# Side-chain replacements in a nanobody against an HTH merR-type domain-containing protein

An exposed leucine near the end of a helix marked the site on the target, an HTH merR-type domain-containing protein. Nearby lay a tryptophan, several glutamates and a loop carrying basic residues.

Target sequence: MGYTVKKVAEKTKLSPNALRYYEKEGLLPNVGRTKGGIRLYSDEDLEWIGLICCLKNTGMSIKQIRDFVTLSLQGPETLKDRCEMLVEHKREVEEHIEEMNRYLEKVTCKISYFTQQYEDYLTQNAEEPKDDCVKE

Starting nanobody (VHH): QVQLVESGGGLVQPGGSLRLSCAASGFTIITLYMIWVRQAPGKGPEWIAYIATGSSGIRDDSTKGRFTISRDNAKNTLYLQMTSLKPEDTALYYCARVRFWSHSIQYRGPGTQVTVSS

Backbone model:
């Protein structure tokens, strides 16, 4: 039982080219073929592609994912090393979230500033407003 | 139906050899990550060997150099060649199809008993 690249692309929201690229880069080690050479993905491949997408969307590089696959193929004795990779990735994601929170504070402040500018415009108030959003 | 059936076990004297077979039906093993596991009485399962497209290995240093994993794609059959058998190799041996990233078992066979004693 298996899926074509077209069907997998539909299920995963990846392009067929992205799927072929992932295989070329060593991220999909067990993609099968029909007699005619057509790629045939398993349910196991779909589960793994889902995990790849999660890791990619949180900022893990292709090289890091390839390293994870290489260790995985060596067996369960590498589970500790792979767990440590994910712990470090989590730390990096936490740093990025903190940075994005700082940017959100700046955006929130600018919303207040431009809201006041619009209210002043509606009342034709000519006084120059203060821009309090100066902190970096 | 997905099915794995092991054979080739039995009673053998120390120093002997056996070749275990794992016949697969309901799926093709050529592209899948497959393993051999053994389980001795009163002990947990022990992963011995893996095979995938283009790669294979023996996991346990105590069996390295004595065990070899291979497959015959035409027969859809996985093999474990065992040589220089020792009493501590006595166990139920089974093959399994696993997820390569989590090592969780998707399918396994009932196993074949290997008993090494004089």
């Amino acid at each position: 039982m298996g899926y074509t690249v077209k069907k997998v692309a539909e299920k995963t929201k990846l392009s067929p080219n992205a799927l072929r690229y992932y295989e070329k880069e060593g991220l999909l080690p067990n993609v099968g073929r029909t007699k005619g050479g057509i790629r045939l993905y398993s349910d196991e491949d779909l589960e793994w592609i889902g995990l790849i997408c999660c890791l990619k969307n949180t900022g893990m590089s292709i090289k890091q994912i390839r390293d994870f696959v290489t260790l995985s193929l060596q067996g369960p004795e590498t589970l500790k090393d792979r767990c440590e990779m994910l712990v470090e990735h989590k730390r990096e994601v936490e740093e990025h979230i903190e940075e994005m929170n700082r940017y959100l504070e700046k955006v929130t402040c600018k919303i207040s500033y431009f809201t006041q500018q619009y209210e002043d415009y509606l009342t034709q108030n000519a006084e120059e407003p203060k821009d309090d959003c100066v902190k970096e | 139906q997905v099915q794995l059936v092991e054979s080739g076990g039995g009673l053998v004297q120390p120093g002997g050899s056996l070749r275990l077979s794992c016949a697969a039906s309901g799926f093709t093993i050529i592209t899948l990550y497959m393993i051999w596991v053994r389980q001795a009485p009163g002990k947990g399962p022990e992963w011995i060997a893996y095979i995938a497209t283009g790669s294979s290995g023996i996991r346990d240093d105590s069996t390295k150099g004595r065990f070899t994993i291979s497959r015959d794609n035409a027969k859809n059959t996985l093999y474990l060649q065992m040589t220089s058998l020792k009493p501590e190799d006595t166990a139920l041996y089974y093959c399994a199809r696993v997820r390569f990233w989590s090592h969780s078992i998707q399918y396994r066979g009932p196993g074949t008993q290997v008993t090494v004693s004089s």

All structures and rankings were computed predictions, not measurements. Numbering ran sequentially along each chain rather than by an antibody scheme. Each round altered the template, the highest-ranked binder up to that point.

## Round 1: A52→Y

Binder A52, in CDR2, only grazed target N30. With tyrosine there, the design ranked about level with the template, which was retained. Y52 lay against target N30 and L73, and the backbone of binder T53 gained a hydrogen bond to N30. The added contacts did not explain the unchanged rank.

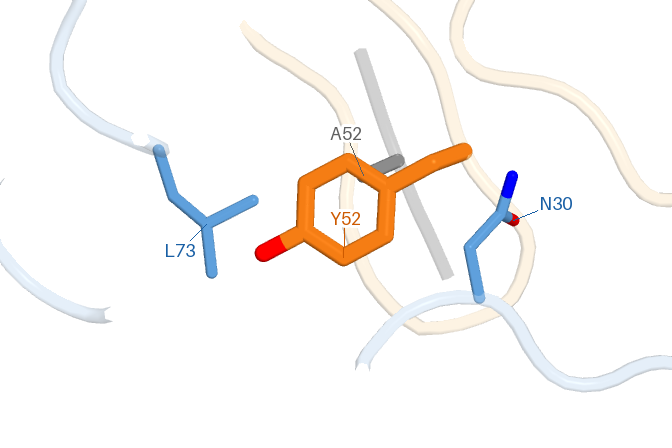
A52→Y beside target N30 and L73, with the old side chain gray, the new one orange and target residues blue. Here and below, any dashes link polar atoms that lie close in one sampled model; the text goes by what most predictions agree on, which may be fewer bonds.

## Round 2: V98→K

In CDR3, binder V98 made marginal contact with target E44. The lysine variant ranked far lower, and no reliable pose was obtained. Since valine contributed little directly, a long charged side chain may have disturbed the base of CDR3.

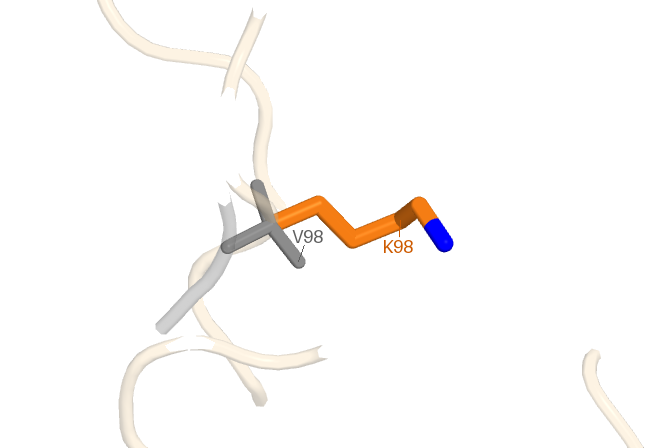
V98→K, with no target residue near enough to be drawn.

## Round 3: Y33→H + F100→L

Binder Y33, in CDR1, rested on target L73 and hydrogen-bonded to its backbone. F100, in CDR3, contacted target P29, W48, V69, S72 and L73, and its backbone bonded to E44. Together the replacements ranked far lower. The complex could not be modelled with confidence. Shrinking both central side chains may have cost too much packing, but their effects were not separated.

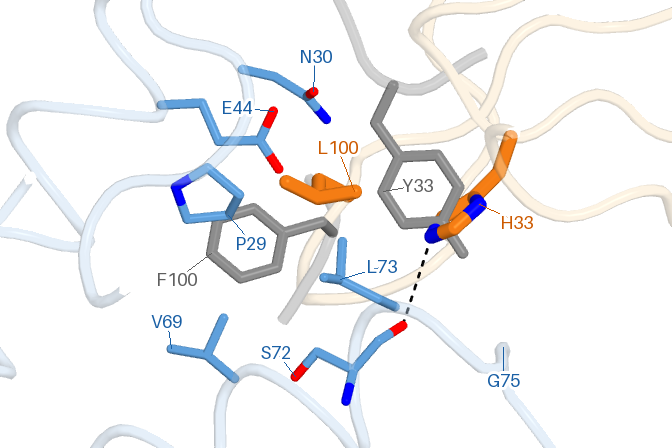
Y33→H + F100→L among target P29, N30, E44, V69, S72 and L73.

## Round 4: W101→M

Binder W101, in CDR3, lay against target E44, E47, W48 and L51, with a backbone hydrogen bond to R82. Methionine ranked far higher, and this variant became the template.

M101 packed against target W48 and bonded through its backbone to E44. CDR1 engaged the target loop more fully: binder I30 met R33, T31 bonded to the V31 backbone, and L32 met G32. Binder R99 lost its salt bridge to target E47, and H103 its contact with target L79. The slimmer, flexible side chain probably let the nanobody settle more favorably across the site.

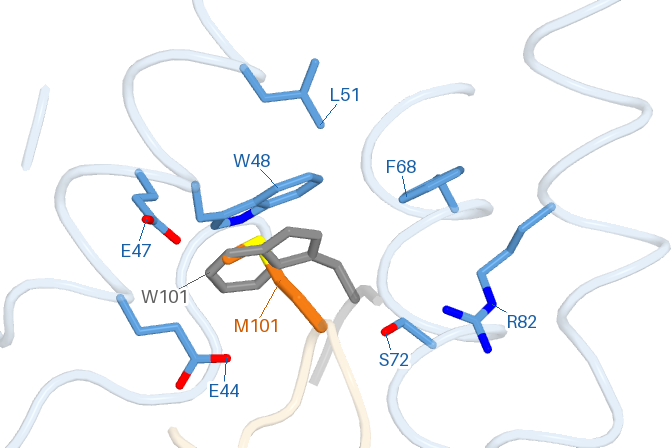
W101→M with target E44, E47, W48, L51 and R82.

## Round 5: Y33→N

Binder Y33 now spanned target N30 and L73, packing against and hydrogen-bonding to both. Asparagine ranked far lower. It yielded no dependable pose, plausibly because a short polar side chain could not reproduce tyrosine's reach and packing surface.

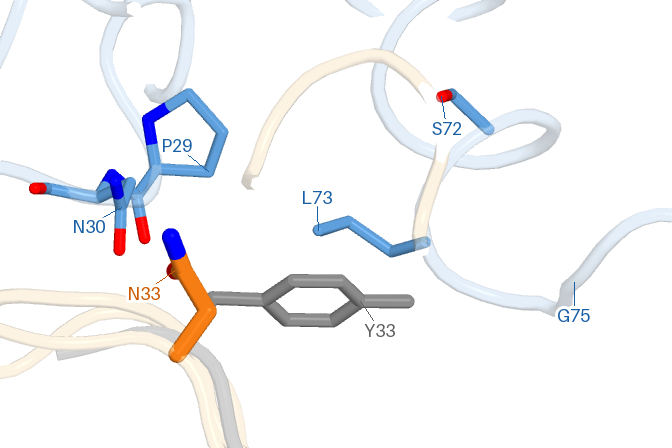
Y33→N laid onto the template's pose, near target P29, N30, S72, L73 and G75.

## Round 6: Y33→W + R99→K

Binder Y33 linked target N30 and L73, while R99, in CDR3, leaned on target E44. The paired replacement ranked far lower. W33 kept the hydrogen bonds and the L73 contact but no longer packed against N30, and K99 still touched E44. Binder I30, L32 and A52 lost their packing on the target loop. The larger ring may have displaced them, although a contribution from K99 could not be excluded.

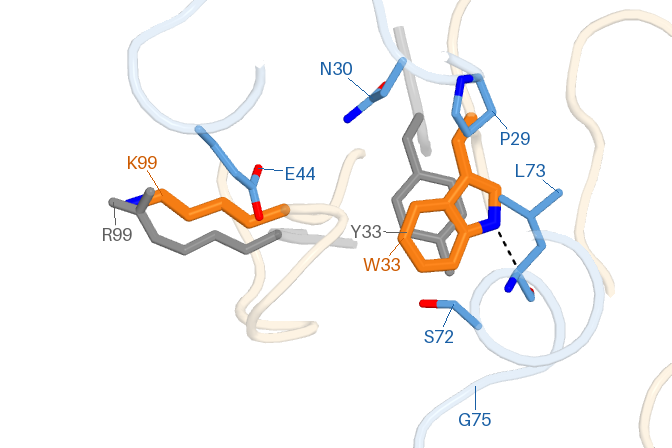
Y33→W + R99→K with target P29, N30, E44 and L73.

## Round 7: I30→S + L32→N

In CDR1, binder I30 sat against target R33, and L32 against target G32. This variant ranked far below the template. S30 made no lasting contact, and N32 merely brushed target N30. Binder T53 and G54 gained loop contacts, but T31, Y33 and A52 each gave up an interaction. Nonpolar bulk in CDR1 had apparently helped seat it on the target loop.

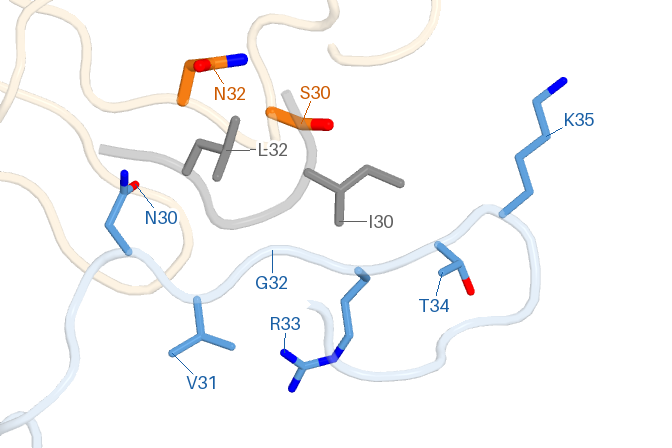
I30→S + L32→N along the target segment from N30 to K35.

## Round 8: Y33→T

Threonine replaced binder Y33, the bridge between target N30 and L73. The result ranked far lower, with no trustworthy placement on the target. A hydroxyl on so short a side chain presumably could not stand in for one at the tip of an aromatic ring.

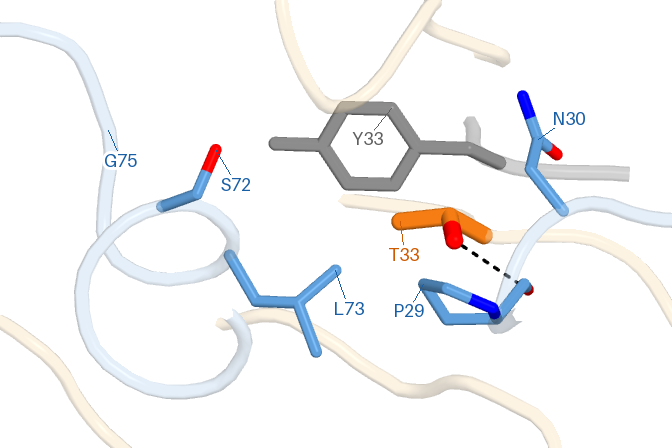
Y33→T near target P29, N30, S72, L73 and G75.

## Round 9: T31→D + S55→R

Binder T31, in CDR1, bonded to the target V31 backbone and touched R33. S55, in CDR2, scarcely reached target L73. The pair ranked higher and was carried forward.

D31 formed a salt bridge with target R33, and binder I30 gained a backbone-to-backbone hydrogen bond with the same residue. R55 lay along target L73 and hydrogen-bonded to T70 and the G26 backbone. Charge pairing and longer reach were both plausible benefits, but neither was tested alone.

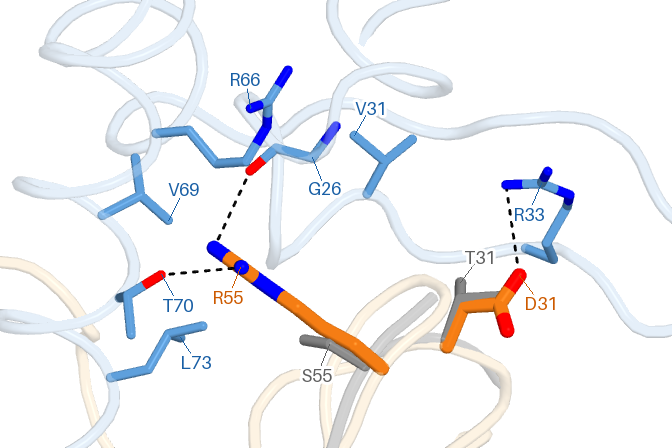
T31→D + S55→R with target G26, V31, R33, T70 and L73.

## Round 10: Y50→D

Binder Y50, in CDR2, packed against target L73. With aspartate, the design ranked far lower. D50 sat close to the like charge of target E77, and the pose shifted: binder Y33 gained contacts with target Q74, G75 and P76, while I30 and D31 lost packing on target R33. Repulsion and the loss of aromatic cover over L73 probably both contributed.

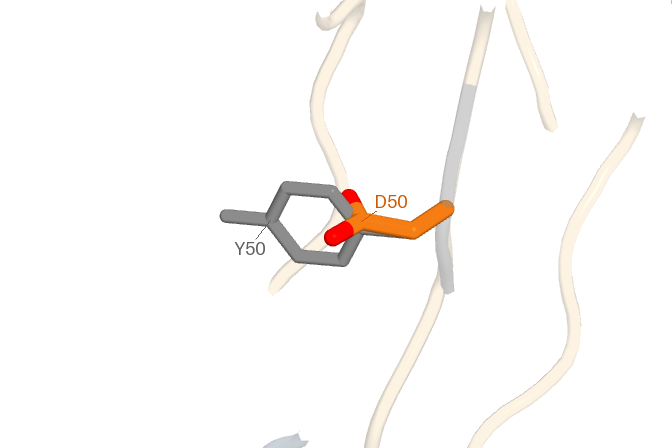
Y50→D with the old binder laid onto the new pose and no target residue near enough to be drawn.

## Round 11: I30→Y + Y33→V + F100→Q

Binder I30 held target R33, and Y33 spanned target N30 and L73. F100 contacted target P29, N30, E44 and W48, with backbone bonds to E44 and S72. The combination ranked far lower.

Y30 touched target R33 and K35 without the former backbone bond. V33 still reached target N30 and L73 but lost the hydrogen bond to L73, and Q100 set a polar amide against target P29 and W48. Any of these changes could have been responsible.

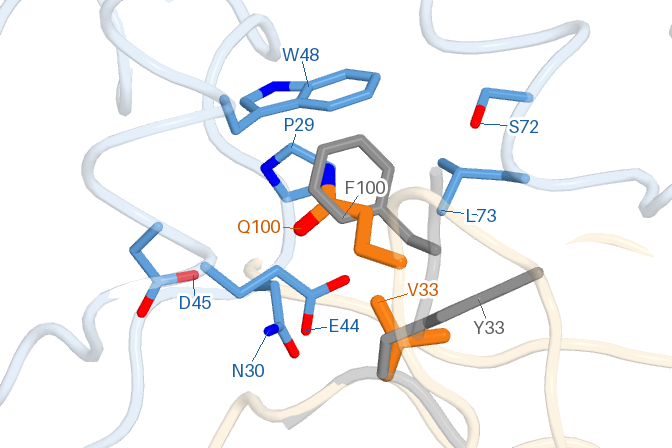
Y33→V and F100→Q among target P29, N30, E44, W48 and L73.

## Round 12: R99→H + F100→L + H103→N

In CDR3, binder R99 touched target E44, and F100 occupied the patch around target P29 and W48. H103 bonded to the target S72 backbone and rested on G75 and P76. This design ranked lower.

H99 still touched E44, L100 contacted target P29, W48, S72 and L73, and N103 kept histidine's contacts while adding a hydrogen bond to target R82. Binder M101 lost its backbone bond to E44. The contacts offered no clear reason for the decline.

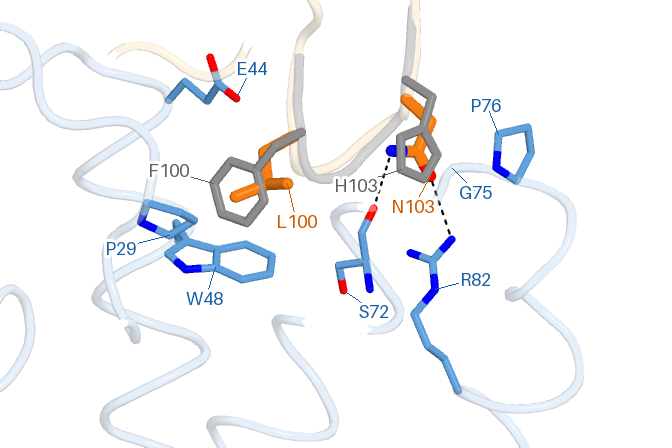
F100→L and H103→N with target P29, E44, W48, S72, P76 and R82.

## Round 13: Y33→F + R55→E + R59→Y

Binder Y33 bonded to the target L73 backbone, and R55 to target G26 and T70. R59, in CDR2, formed a salt bridge with target E77. Replacing them together gave a far lower rank and no credible pose. Each replacement removed a bonding group, so the cost may have been shared.

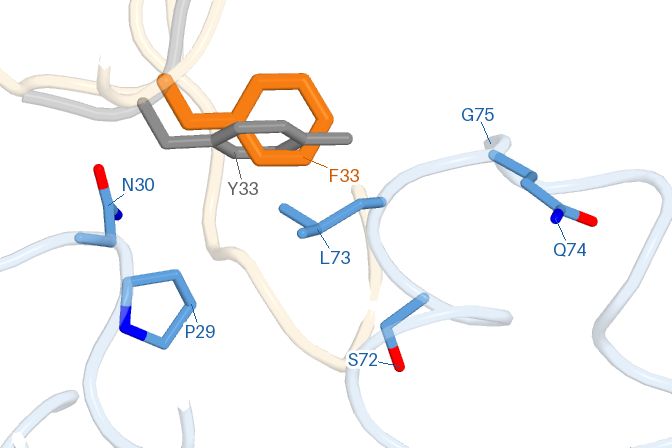
Y33→F near target P29, N30, S72, L73, Q74 and G75.

## Round 14: R99→S + F100→L + H103→N

In the template, binder R99 still lay on target E44, F100 on P29 and W48, and H103 on G75 and P76. The variant ranked higher and became the template.

S99 hardly touched E44, L100 covered target P29, W48, S72 and L73, and N103 again bonded to S72 and R82. Binder W47 gained contact with target Q74, M101 with L51, and Q106 bonded to E44. M101 lost its backbone bond here too, so that loss alone could not explain round 12. Only position 99 distinguished the two variants, suggesting that serine left CDR3 room to settle where histidine did not.

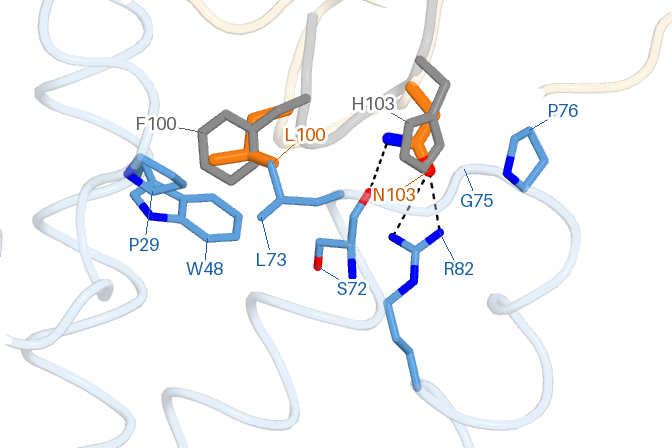
F100→L and H103→N with target P29, W48, S72, L73, P76 and R82.

## Round 15: I30→E + L32→H

Binder I30 packed against target R33 and shared a backbone hydrogen bond with it, while L32 touched target N30 and G32. The replacements ranked far lower. E30 found no stable partner despite the basic residues nearby, H32 only skimmed N30, and binder D31 lost its salt bridge to R33. As in round 7, polar side chains seemed to unseat CDR1.

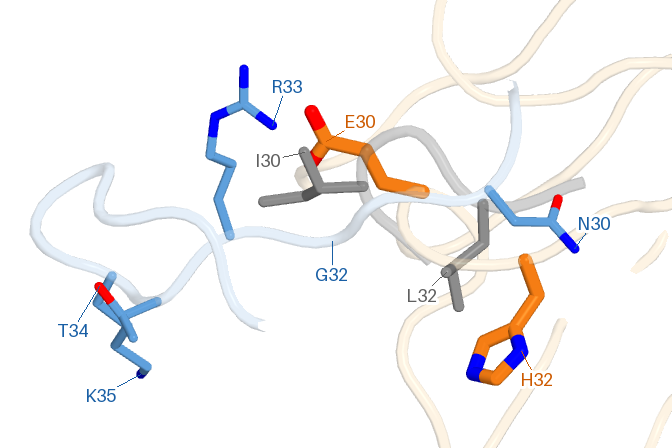
I30→E + L32→H beside target N30, G32, R33, T34 and K35.

## The design with T31→D + S55→R + R99→S + F100→L + W101→M + H103→N

The best design overall came from round 14 and included the replacements of rounds 4 and 9. It ranked far higher than the start, and its interface was predicted with confidence.

Final sequence: QVQLVESGGGLVQPGGSLRLSCAASGFTIIDLYMIWVRQAPGKGPEWIAYIATGRSGIRDDSTKGRFTISRDNAKNTLYLQMTSLKPEDTALYYCARVSLMSNSIQYRGPGTQVTVSS

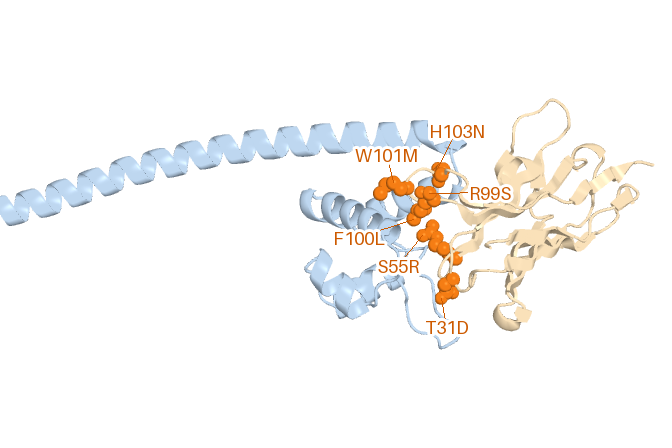
The final complex, with the target pale blue, the binder pale orange and side chains that differ from the start as orange spheres.

The predictions favored a binder that surrounded target L73 with Y33, Y50, R55 and L100 while holding the loop from P29 to R33. Along that loop, they favored nonpolar binder I30 and L32 flanking an acidic D31, paired with target R33. Binder R59 supplied the matching charge for target E77. In CDR3, the preferred combination was a small residue at 99, leucine and flexible methionine at 100 and 101 against target W48, and asparagine at 103 bonding to target S72 and R82.

The predictions disfavored lysine at binder position 98, tryptophan at 101, aspartate at 50 near target E77, and polar pairs at 30 and 32. Every variant lacking binder Y33 ranked far lower, whether it was replaced alone or in combination, which argued for keeping both its ring and its hydroxyl.